Nanobody substitutions against a Clostridium Se/S carrier-like protein

The target is a putative Se/S carrier protein-like domain-containing protein from Clostridium, possibly one domain of it: METIYIITFHSANNSLLAYKLLKNCRLKVVMIQTPCRLSAGCARSIEVKEKDIDTAVSTIKENSLSIQGIYKKFINPNTRRYDYVEVYY

The starting binder is a nanobody: EVQLVESGGGLVQPGRSLTLSCAASGSSFNLDQAGWYRQAPGKQRELVAAIVDEFAFYADSVKGRFTISRDNAKNSIYLQMNSLRPEDTALYYCARLRTPRVPKDYWGQGTQVTVSS

Predicted starting complex, target first:
């Protein structure tokens, strides 16, 4: 079962630019609404599979786009809901 | 080899305008994802504006004042800079936005923009 990562951004423009760059290099990424646990408001984030996370992060950073955070998504066995842990690249 | 040549910089007073140009030298290249960066003394190079397909991106510090455009017939991109401020003083570079699928470009010499009384 492949791990899912969430990349969050400081603004909608940053997330949209990042999304377009990643789609143009044919990464399988999904634009999602940022989970409420990771944001107090309506924001957009990028969902990325584990096989693509290293390439996604390096591509975003190489173009001088700042990342707000990177999170690993998992199912909490106690609550049976999605939960997130911050990771660093 | 492909070279990106920046031009149009200069010394201007605050509130004035400049248009920067970026043209490919020698051979055609894909401008579907290209942008303008700037670097002020002692600061890191930052992305100022970019065009990706039909989408235009602007850094918050320049939104509403700067406009990026592309002319595919002239193999060029432009940056119209209005309402210039002293904090816009920097060396401006153009480049293609980098992905694993886009060949590495070399940075050019840049074009200096200085906004001062």
């Amino acid at each position: 079962m492949e791990t899912i990562y969430i990349i969050t951004f400081h603004s909608a423009n940053n997330s949209l630019l990042a999304y377009k760059l990643l789609k143009n290099c044919r990464l399988k990424v999904v634009m999602i609404q940022t989970p409420c646990r990771l944001s107090a408001g309506c924001a957009r984030s990028i969902e990325v599979k584990e096989k693509d996370i290293d390439t996604a992060v390096s591509t975003i950073k190489e173009n001088s786009l700042s990342i707000q955070g990177i999170y690993k998504k998992f199912i909490n066995p106690n609550t049976r809901r999605y939960d997130y842990v911050e990771v660093y690249y | 080899e492909v070279q990106l040549v920046e031009s149009g910089g200069g010394l201007v007073q605050p509130g004035r305008s400049l248009t920067l140009s970026c043209a490919a030298s020698g051979s055609s290249f894909n401008l579907d994802q290209a942008g303008w960066y700037r670097q002020a003394p002692g600061k890191q190079r930052e992305l100022v504006a970019a065009i990706v397909d039909e989408f235009a991106f602007y850094a918050d510090s320049v939104k509403g004042r700067f406009t990026i455009s592309r002319d595919n017939a002239k193999n060029s991109i432009y940056l119209q800079m209005n309402s210039l401020r002293p904090e816009d003083t920097a060396l401006y570079y153009c480049a293609r936005l980098r992905t694993p699928r886009v060949p590495k470009d070399y940075w050019g010499q840049g074009t200096q923009v200085t906004v001062s009384s």

The site is mostly helical, with target Leu17, Leu21 and Cys25 lying among polar residues such as Lys20, Asn24 and Asn63. The binder meets it chiefly through its CDR2 and CDR3 loops. Numbering is sequential along each chain, not by an antibody scheme. All structures and binding changes here are computed predictions, not measurements. Each round alters the incumbent, the best design so far.

Round 1. Problem: Suppose the binder has serine in place of Asp105, a CDR3 residue without steady target contact. What happens to binding? Solution: It is predicted to improve, and this variant becomes the incumbent. Ser105 makes no steady contact either, so contacts do not explain the gain.

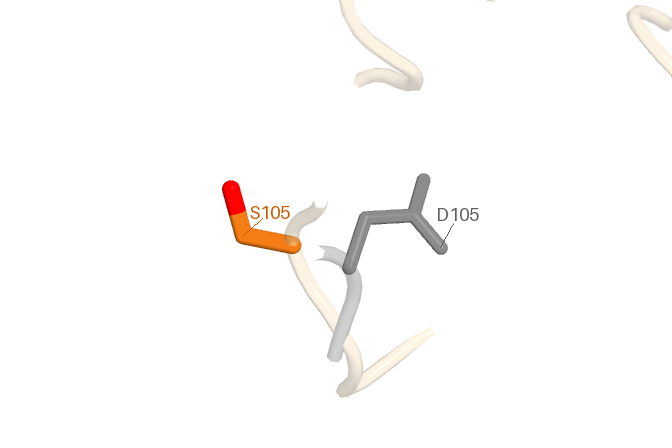
Serine (orange) in place of Asp105 (gray), with no target residue (blue in close-ups) near enough to draw. The close-ups each come from a single predicted structure, whose polar contacts are dashed; only those that persist from model to model count as bonds in the text.

Round 2. Problem: Binder Ala50 touches target Leu17, and Thr99 touches target Leu21, Cys25 and Thr59. Is complex formation favoured by methionine in place of Ala50 and isoleucine in place of Thr99? Solution: It is predicted to be strongly disfavoured. No reliable pose emerges; either larger side chain may crowd the interface.

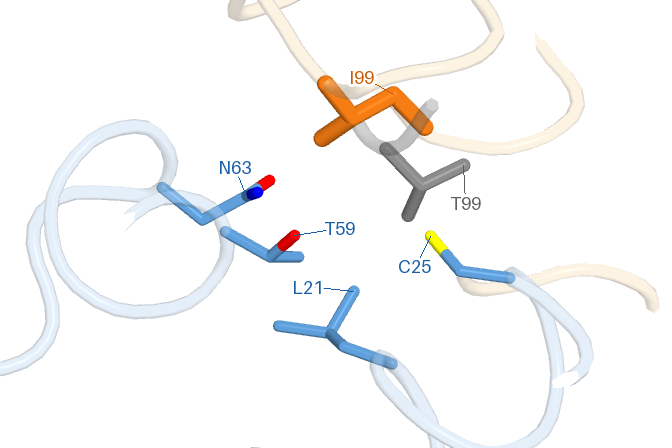
Isoleucine in place of Thr99, with target Leu21, Cys25 and Thr59.

Round 3. Problem: In CDR3, Leu97 rests against target Leu21 and Asn63. Would a variant with threonine in its place beat the incumbent? Solution: No, it is expected to fall far short. The binder cannot be placed confidently, suggesting that small, polar threonine cannot replace leucine's hydrophobic packing.

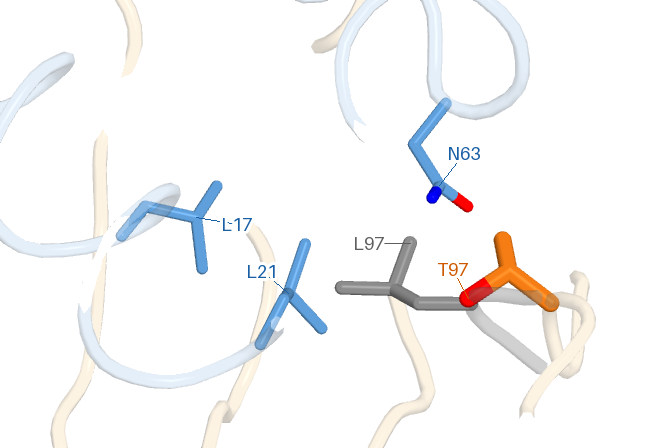
Threonine in place of Leu97, overlaid on the earlier pose, with target Leu17, Leu21 and Asn63.

Round 4. Problem: Binder Arg98 forms a salt bridge with target Glu62 and a backbone hydrogen bond to target Asn63; binder Lys104 has no steady partner. With lysine in place of Arg98 and leucine in place of Lys104, is binding tighter or looser? Solution: Looser, by prediction. Lys98 keeps both interactions and Leu104 gains none, leaving the loss unexplained.

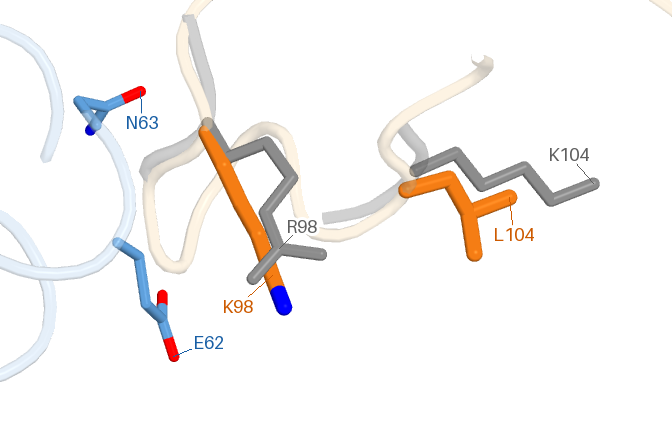
Lysine in place of Arg98 and leucine in place of Lys104, with target Glu62 and Asn63.

Round 5. Problem: In CDR2, Phe55 touches target Leu16, Leu17 and Lys20, while Phe57 touches target Asn13, Asn14, Leu17 and Leu65. True or false: aspartate in place of Phe55 with tyrosine in place of Phe57 boosts affinity. Solution: True, predicted affinity rises, and both are carried forward. Tyr57 takes over Phe55's contacts, while binder Asp55 and Asp53 form salt bridges with target Lys20. Pairing that charge while keeping the leucines covered probably helps.

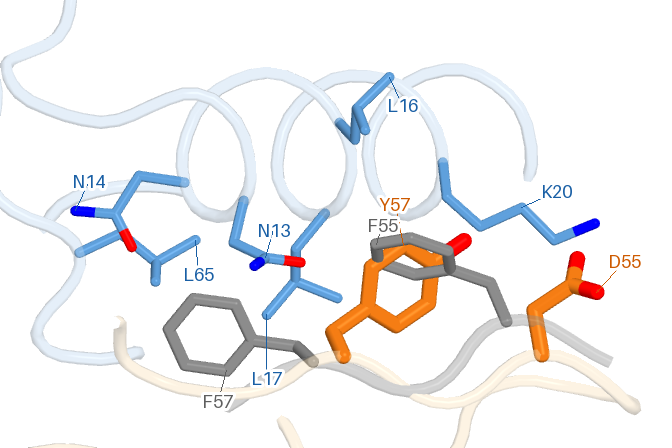
Aspartate in place of Phe55 and tyrosine in place of Phe57, with target Leu16, Leu17 and Lys20.

Round 6. Problem: Binder Tyr57 covers target Leu16, Leu17 and Lys20, and Leu97 meets target Leu21 and Asn63. Does phenylalanine in place of Tyr57 with isoleucine in place of Leu97 improve or worsen binding? Solution: Predicted binding worsens greatly, with no dependable pose. The lost hydroxyl or the altered branching could be responsible.

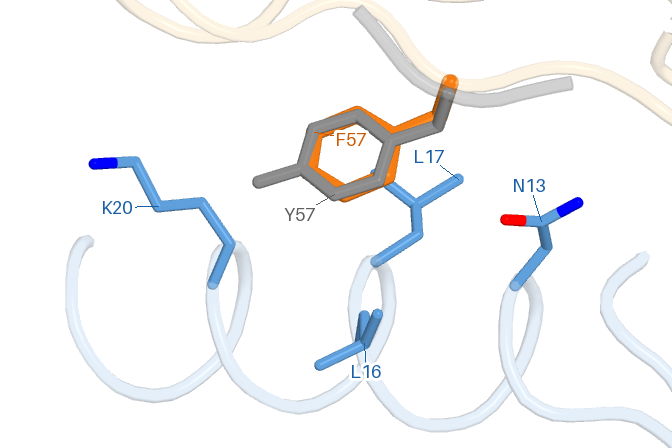
Phenylalanine in place of Tyr57, with target Leu16, Leu17 and Lys20.

Round 7. Problem: Binder Ala56 lacks steady contact, while Arg101 touches target Cys25 and the like-charged Arg26. What happens with leucine in place of each? Solution: Binding is expected to weaken sharply, and no trustworthy pose forms. Any relief of charge repulsion is apparently outweighed.

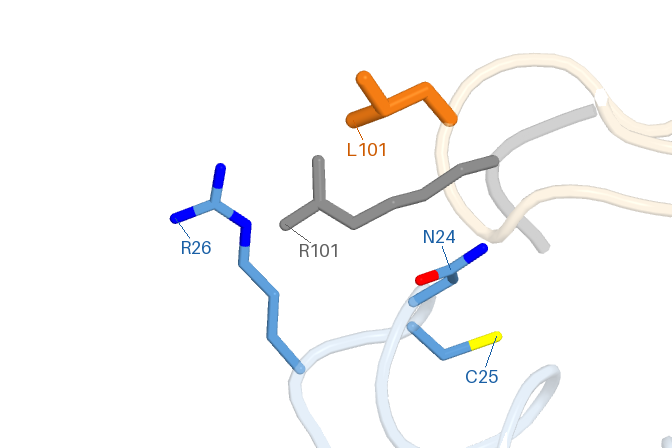
Leucine in place of Arg101, overlaid on the earlier pose, with target Cys25 and Arg26.

Round 8. Problem: Binder Tyr58 makes a backbone hydrogen bond to target Asn13, and Arg101 lies against target Cys25 and Arg26. Do phenylalanine in place of Tyr58 and methionine in place of Arg101 favour the complex? Solution: They are predicted to disfavour it heavily. Phe58 keeps the bond, while Met101 touches only Cys25, hinting that losing arginine is the costlier change.

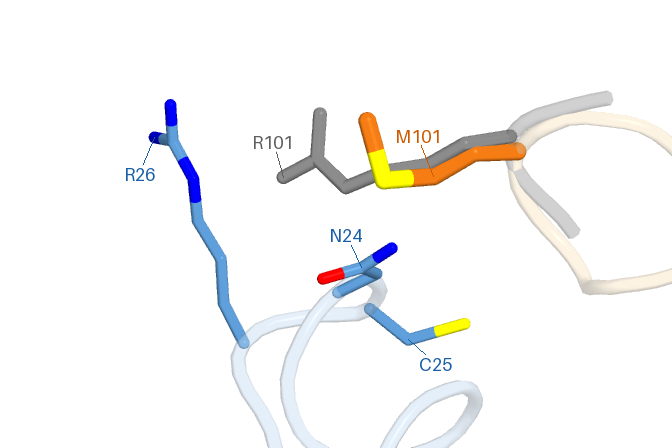
Methionine in place of Arg101, with target Cys25 and Arg26.

Round 9. Problem: Binder Tyr57 sits on target Leu16, Leu17 and Lys20, and Arg98's backbone bonds to target Asn63. Would tryptophan in place of Tyr57 with asparagine in place of Arg98 beat the incumbent? Solution: No, it trails far behind in the prediction. Asn98 keeps the bond, but Trp57 moves toward target Asn13, Asn14 and Leu65, and binder Asp53 loses its salt bridge. The bigger ring may unsettle CDR2.

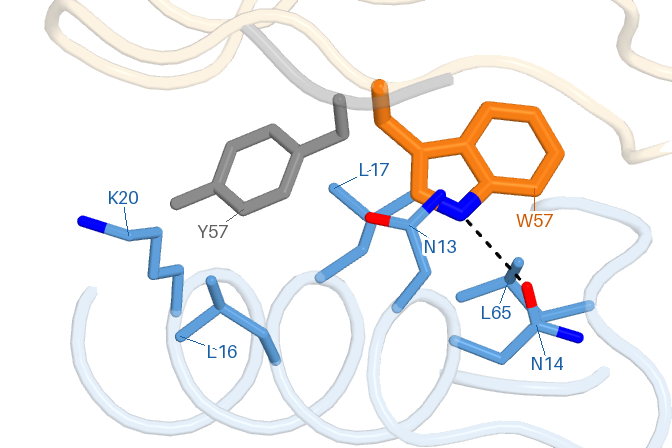
Tryptophan in place of Tyr57, with target Asn13, Asn14, Leu17 and Leu65.

Round 10. Problem: Binder Tyr58 and Arg98 make backbone hydrogen bonds to target Asn13 and Asn63, respectively. Is binding tighter or looser with histidine in place of Tyr58 and tyrosine in place of Arg98? Solution: Neither; computed affinity is about level, and the incumbent stays. Both bonds persist, plausibly because they need no particular side chain, and Tyr98 touches target Thr59 and Glu62.

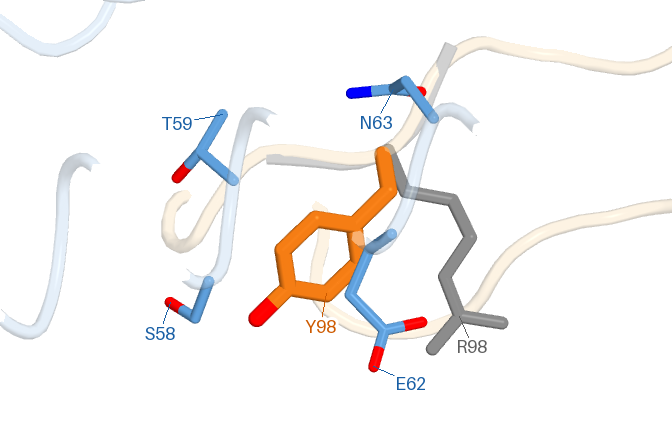
Tyrosine in place of Arg98, with target Thr59, Glu62 and Asn63.

Round 11. Problem: Neither Ala34 in CDR1 nor Val102 in CDR3 steadily touches the target. True or false: methionine in place of Ala34 with serine in place of Val102 boosts affinity. Solution: True, modelled affinity rises, giving a new incumbent. Neither new residue makes steady contact, although target Thr59 now meets binder Pro100 instead of Thr99. The benefit may be indirect.

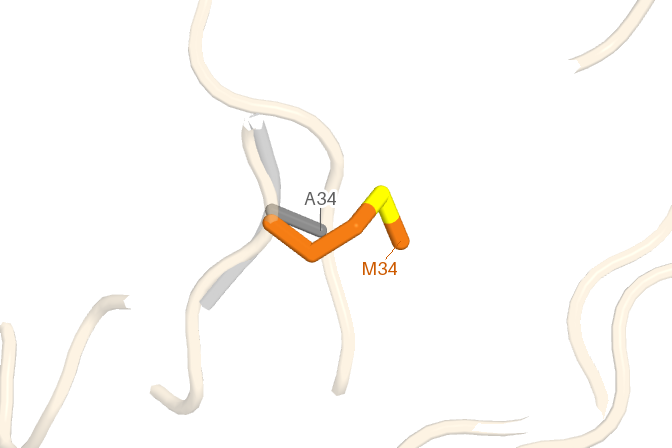
Methionine in place of Ala34, with no target residue near enough to draw.

Round 12. Problem: Binder Asp53 pairs with target Lys20 and hydrogen-bonds to target Asn24, while Thr99 touches target Leu21 and Cys25. Does glutamate in place of Asp53 with glutamine in place of Thr99 improve or worsen binding? Solution: It worsens predicted binding. Glu53 keeps both polar links but stops packing against Lys20, and Gln99 loses Leu21. Longer side chains may fit less snugly.

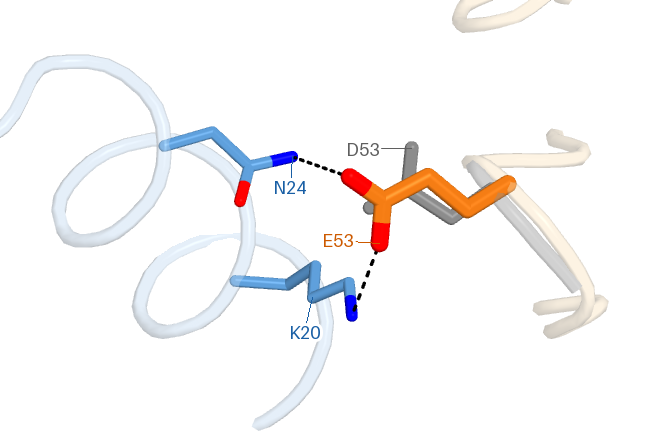
Glutamate in place of Asp53, with target Lys20 and Asn24.

Round 13. Problem: Suppose the binder has asparagine in place of Leu97, which contacts target Leu21 and Asn63. What happens to binding? Solution: It is predicted to weaken drastically. The binder adopts another pose, with Asn97 just grazing target Val85 and Glu86. Leucine probably anchors the original arrangement.

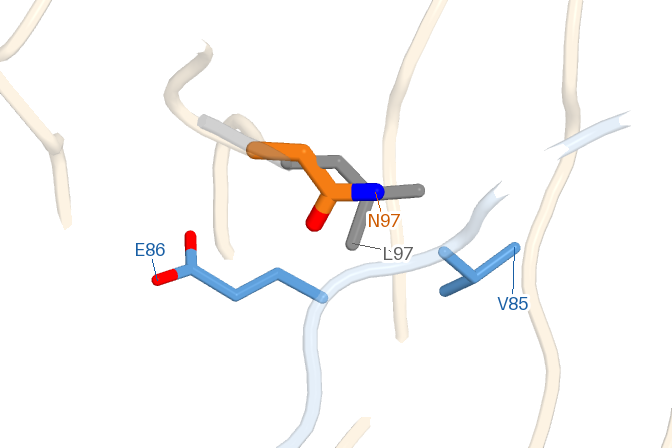
Asparagine in place of Leu97, the old binder overlaid on the new pose, with target Val85 and Glu86.

Round 14. Problem: Binder Val52 touches target Lys20 and Leu21, and Pro100 touches target Cys25 and Thr59. Is the complex favoured by tyrosine in place of Val52 and arginine in place of Pro100? Solution: It is strongly disfavoured in the prediction, with no convincing pose. Tyrosine may be too bulky, or CDR3 may miss proline's rigidity.

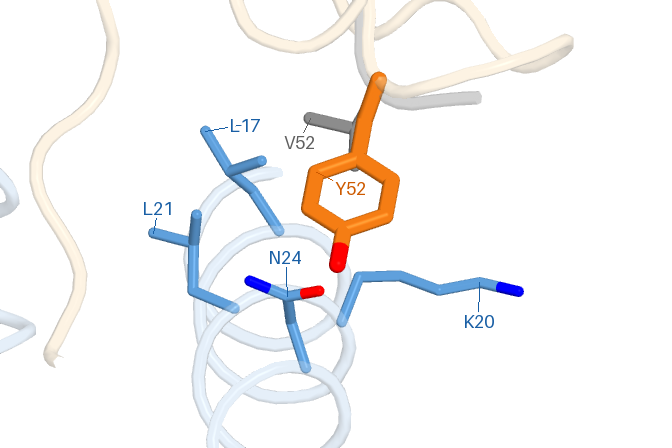
Tyrosine in place of Val52, with target Lys20 and Leu21.

Round 15. Problem: Binder Ala50 meets target Leu17, and Arg101 meets target Cys25. Would serine in place of Ala50 with leucine in place of Arg101 beat the incumbent? Solution: No, it is expected to bind far less well. The pose shifts and neither new residue holds a contact. Added polarity beside Leu17 or the missing arginine may be the cause.

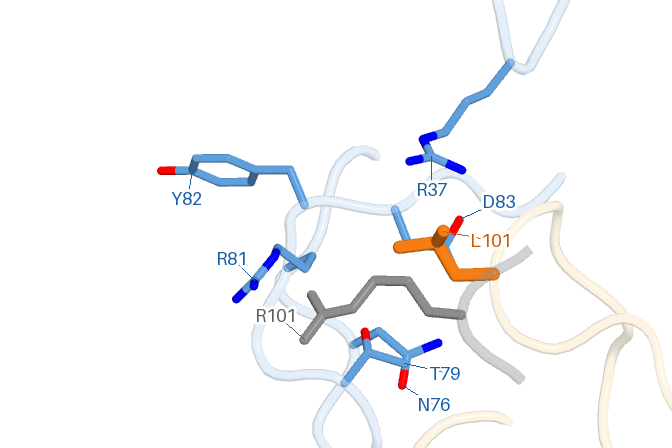
Leucine in place of Arg101, the old binder overlaid on the new pose, with target Arg37, Arg81 and Tyr82.

Round 16. Problem: Binder Tyr57 contacts target Leu16, Leu17 and Lys20, and Thr99 contacts target Leu21 and Cys25. Is binding tighter or looser with tryptophan in place of Tyr57 and aspartate in place of Thr99? Solution: Much looser, as modelled. Trp57 again leaves Leu16 and Lys20, and Asp99 retains only Cys25. A charge probably suits this nonpolar patch poorly.

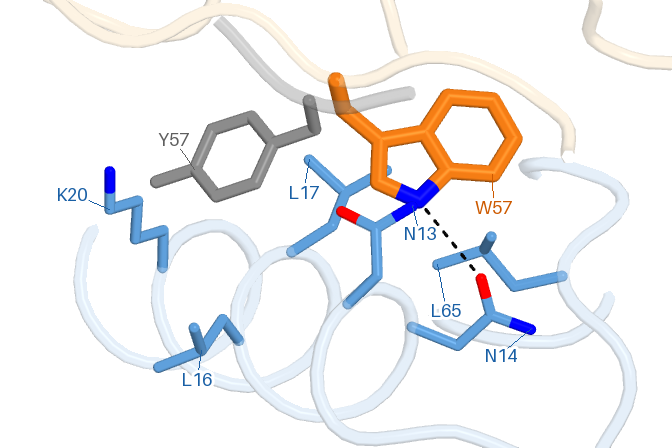
Tryptophan in place of Tyr57, with target Asn14, Leu16, Leu17 and Lys20.

Round 17. Problem: Binder Tyr57 lies over target Leu16, Leu17 and Lys20, and Leu97 over target Leu21 and Asn63. True or false: isoleucine in place of Tyr57 with tryptophan in place of Leu97 boosts affinity. Solution: False; predicted affinity falls steeply, and the pose is uncertain. Hydrophobicity without matching shape seems insufficient.

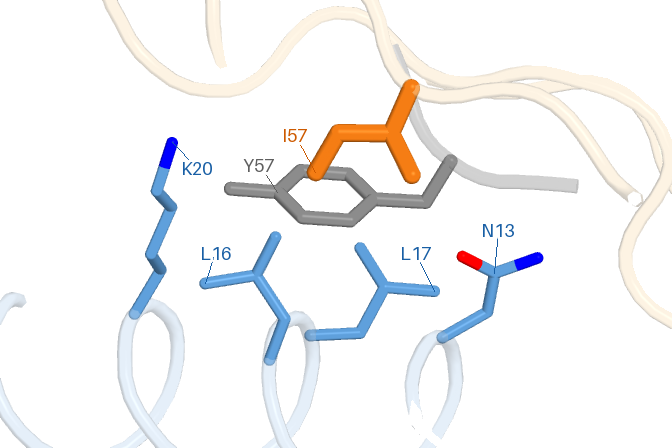
Isoleucine in place of Tyr57, with target Leu16, Leu17 and Lys20.

Round 18. Problem: Binder Arg98 contacts target Glu62 and Asn63, and Pro100 contacts target Cys25 and Thr59. Does alanine in place of Arg98 with tyrosine in place of Pro100 improve or worsen binding? Solution: Computed binding worsens. Ala98 keeps its contacts and Tyr100 reaches target Cys25 and Arg26, but binder Thr99 and Arg101 lose their packing. The ring may displace its neighbours.

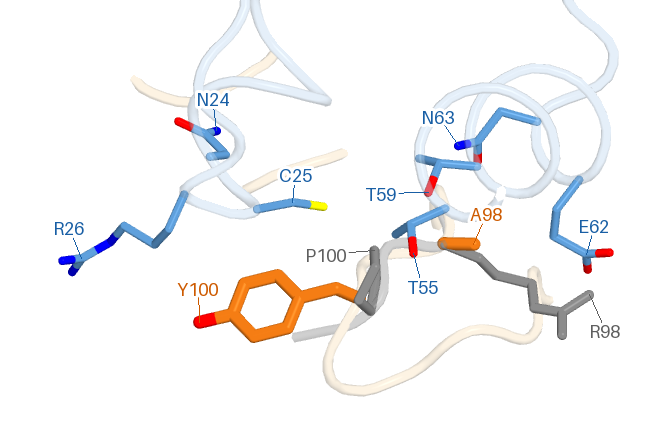
Alanine in place of Arg98 and tyrosine in place of Pro100, with target Cys25, Arg26 and Glu62.

The best design comes from round 11. It carries Met34, Asp55, Tyr57, Ser102 and Ser105, and is predicted to bind far better than the start, with a confidently modelled interface: EVQLVESGGGLVQPGRSLTLSCAASGSSFNLDQMGWYRQAPGKQRELVAAIVDEDAYYADSVKGRFTISRDNAKNSIYLQMNSLRPEDTALYYCARLRTPRSPKSYWGQGTQVTVSS

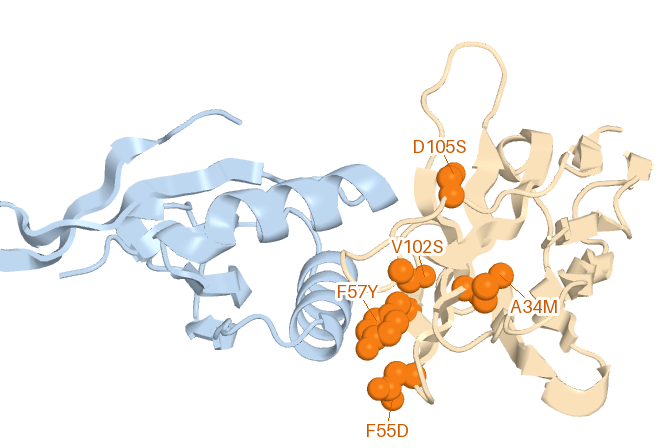
The final complex, with the target pale blue, the binder pale orange and side chains that differ from the start as orange spheres.

The predictions favour a CDR2 with acidic Asp53 and Asp55 around target Lys20, Tyr57 across target Leu16 and Leu17, and compact Ala50 and Val52 against target Leu17 and Leu21. In CDR3 they favour Leu97 on target Leu21 and Asn63, with Thr99, Pro100 and Arg101 around target Cys25. Binder positions 58 and 98 bond through the backbone and tolerate some change. Among the contact residues, only Leu97 is tested alone, so the other preferences are inferred from paired substitutions.

The predictions argue against replacing binder Leu97, putting tryptophan at 57, enlarging 50, 52, 99 or 100, or making 101 hydrophobic, even though its arginine sits beside a like charge on the target.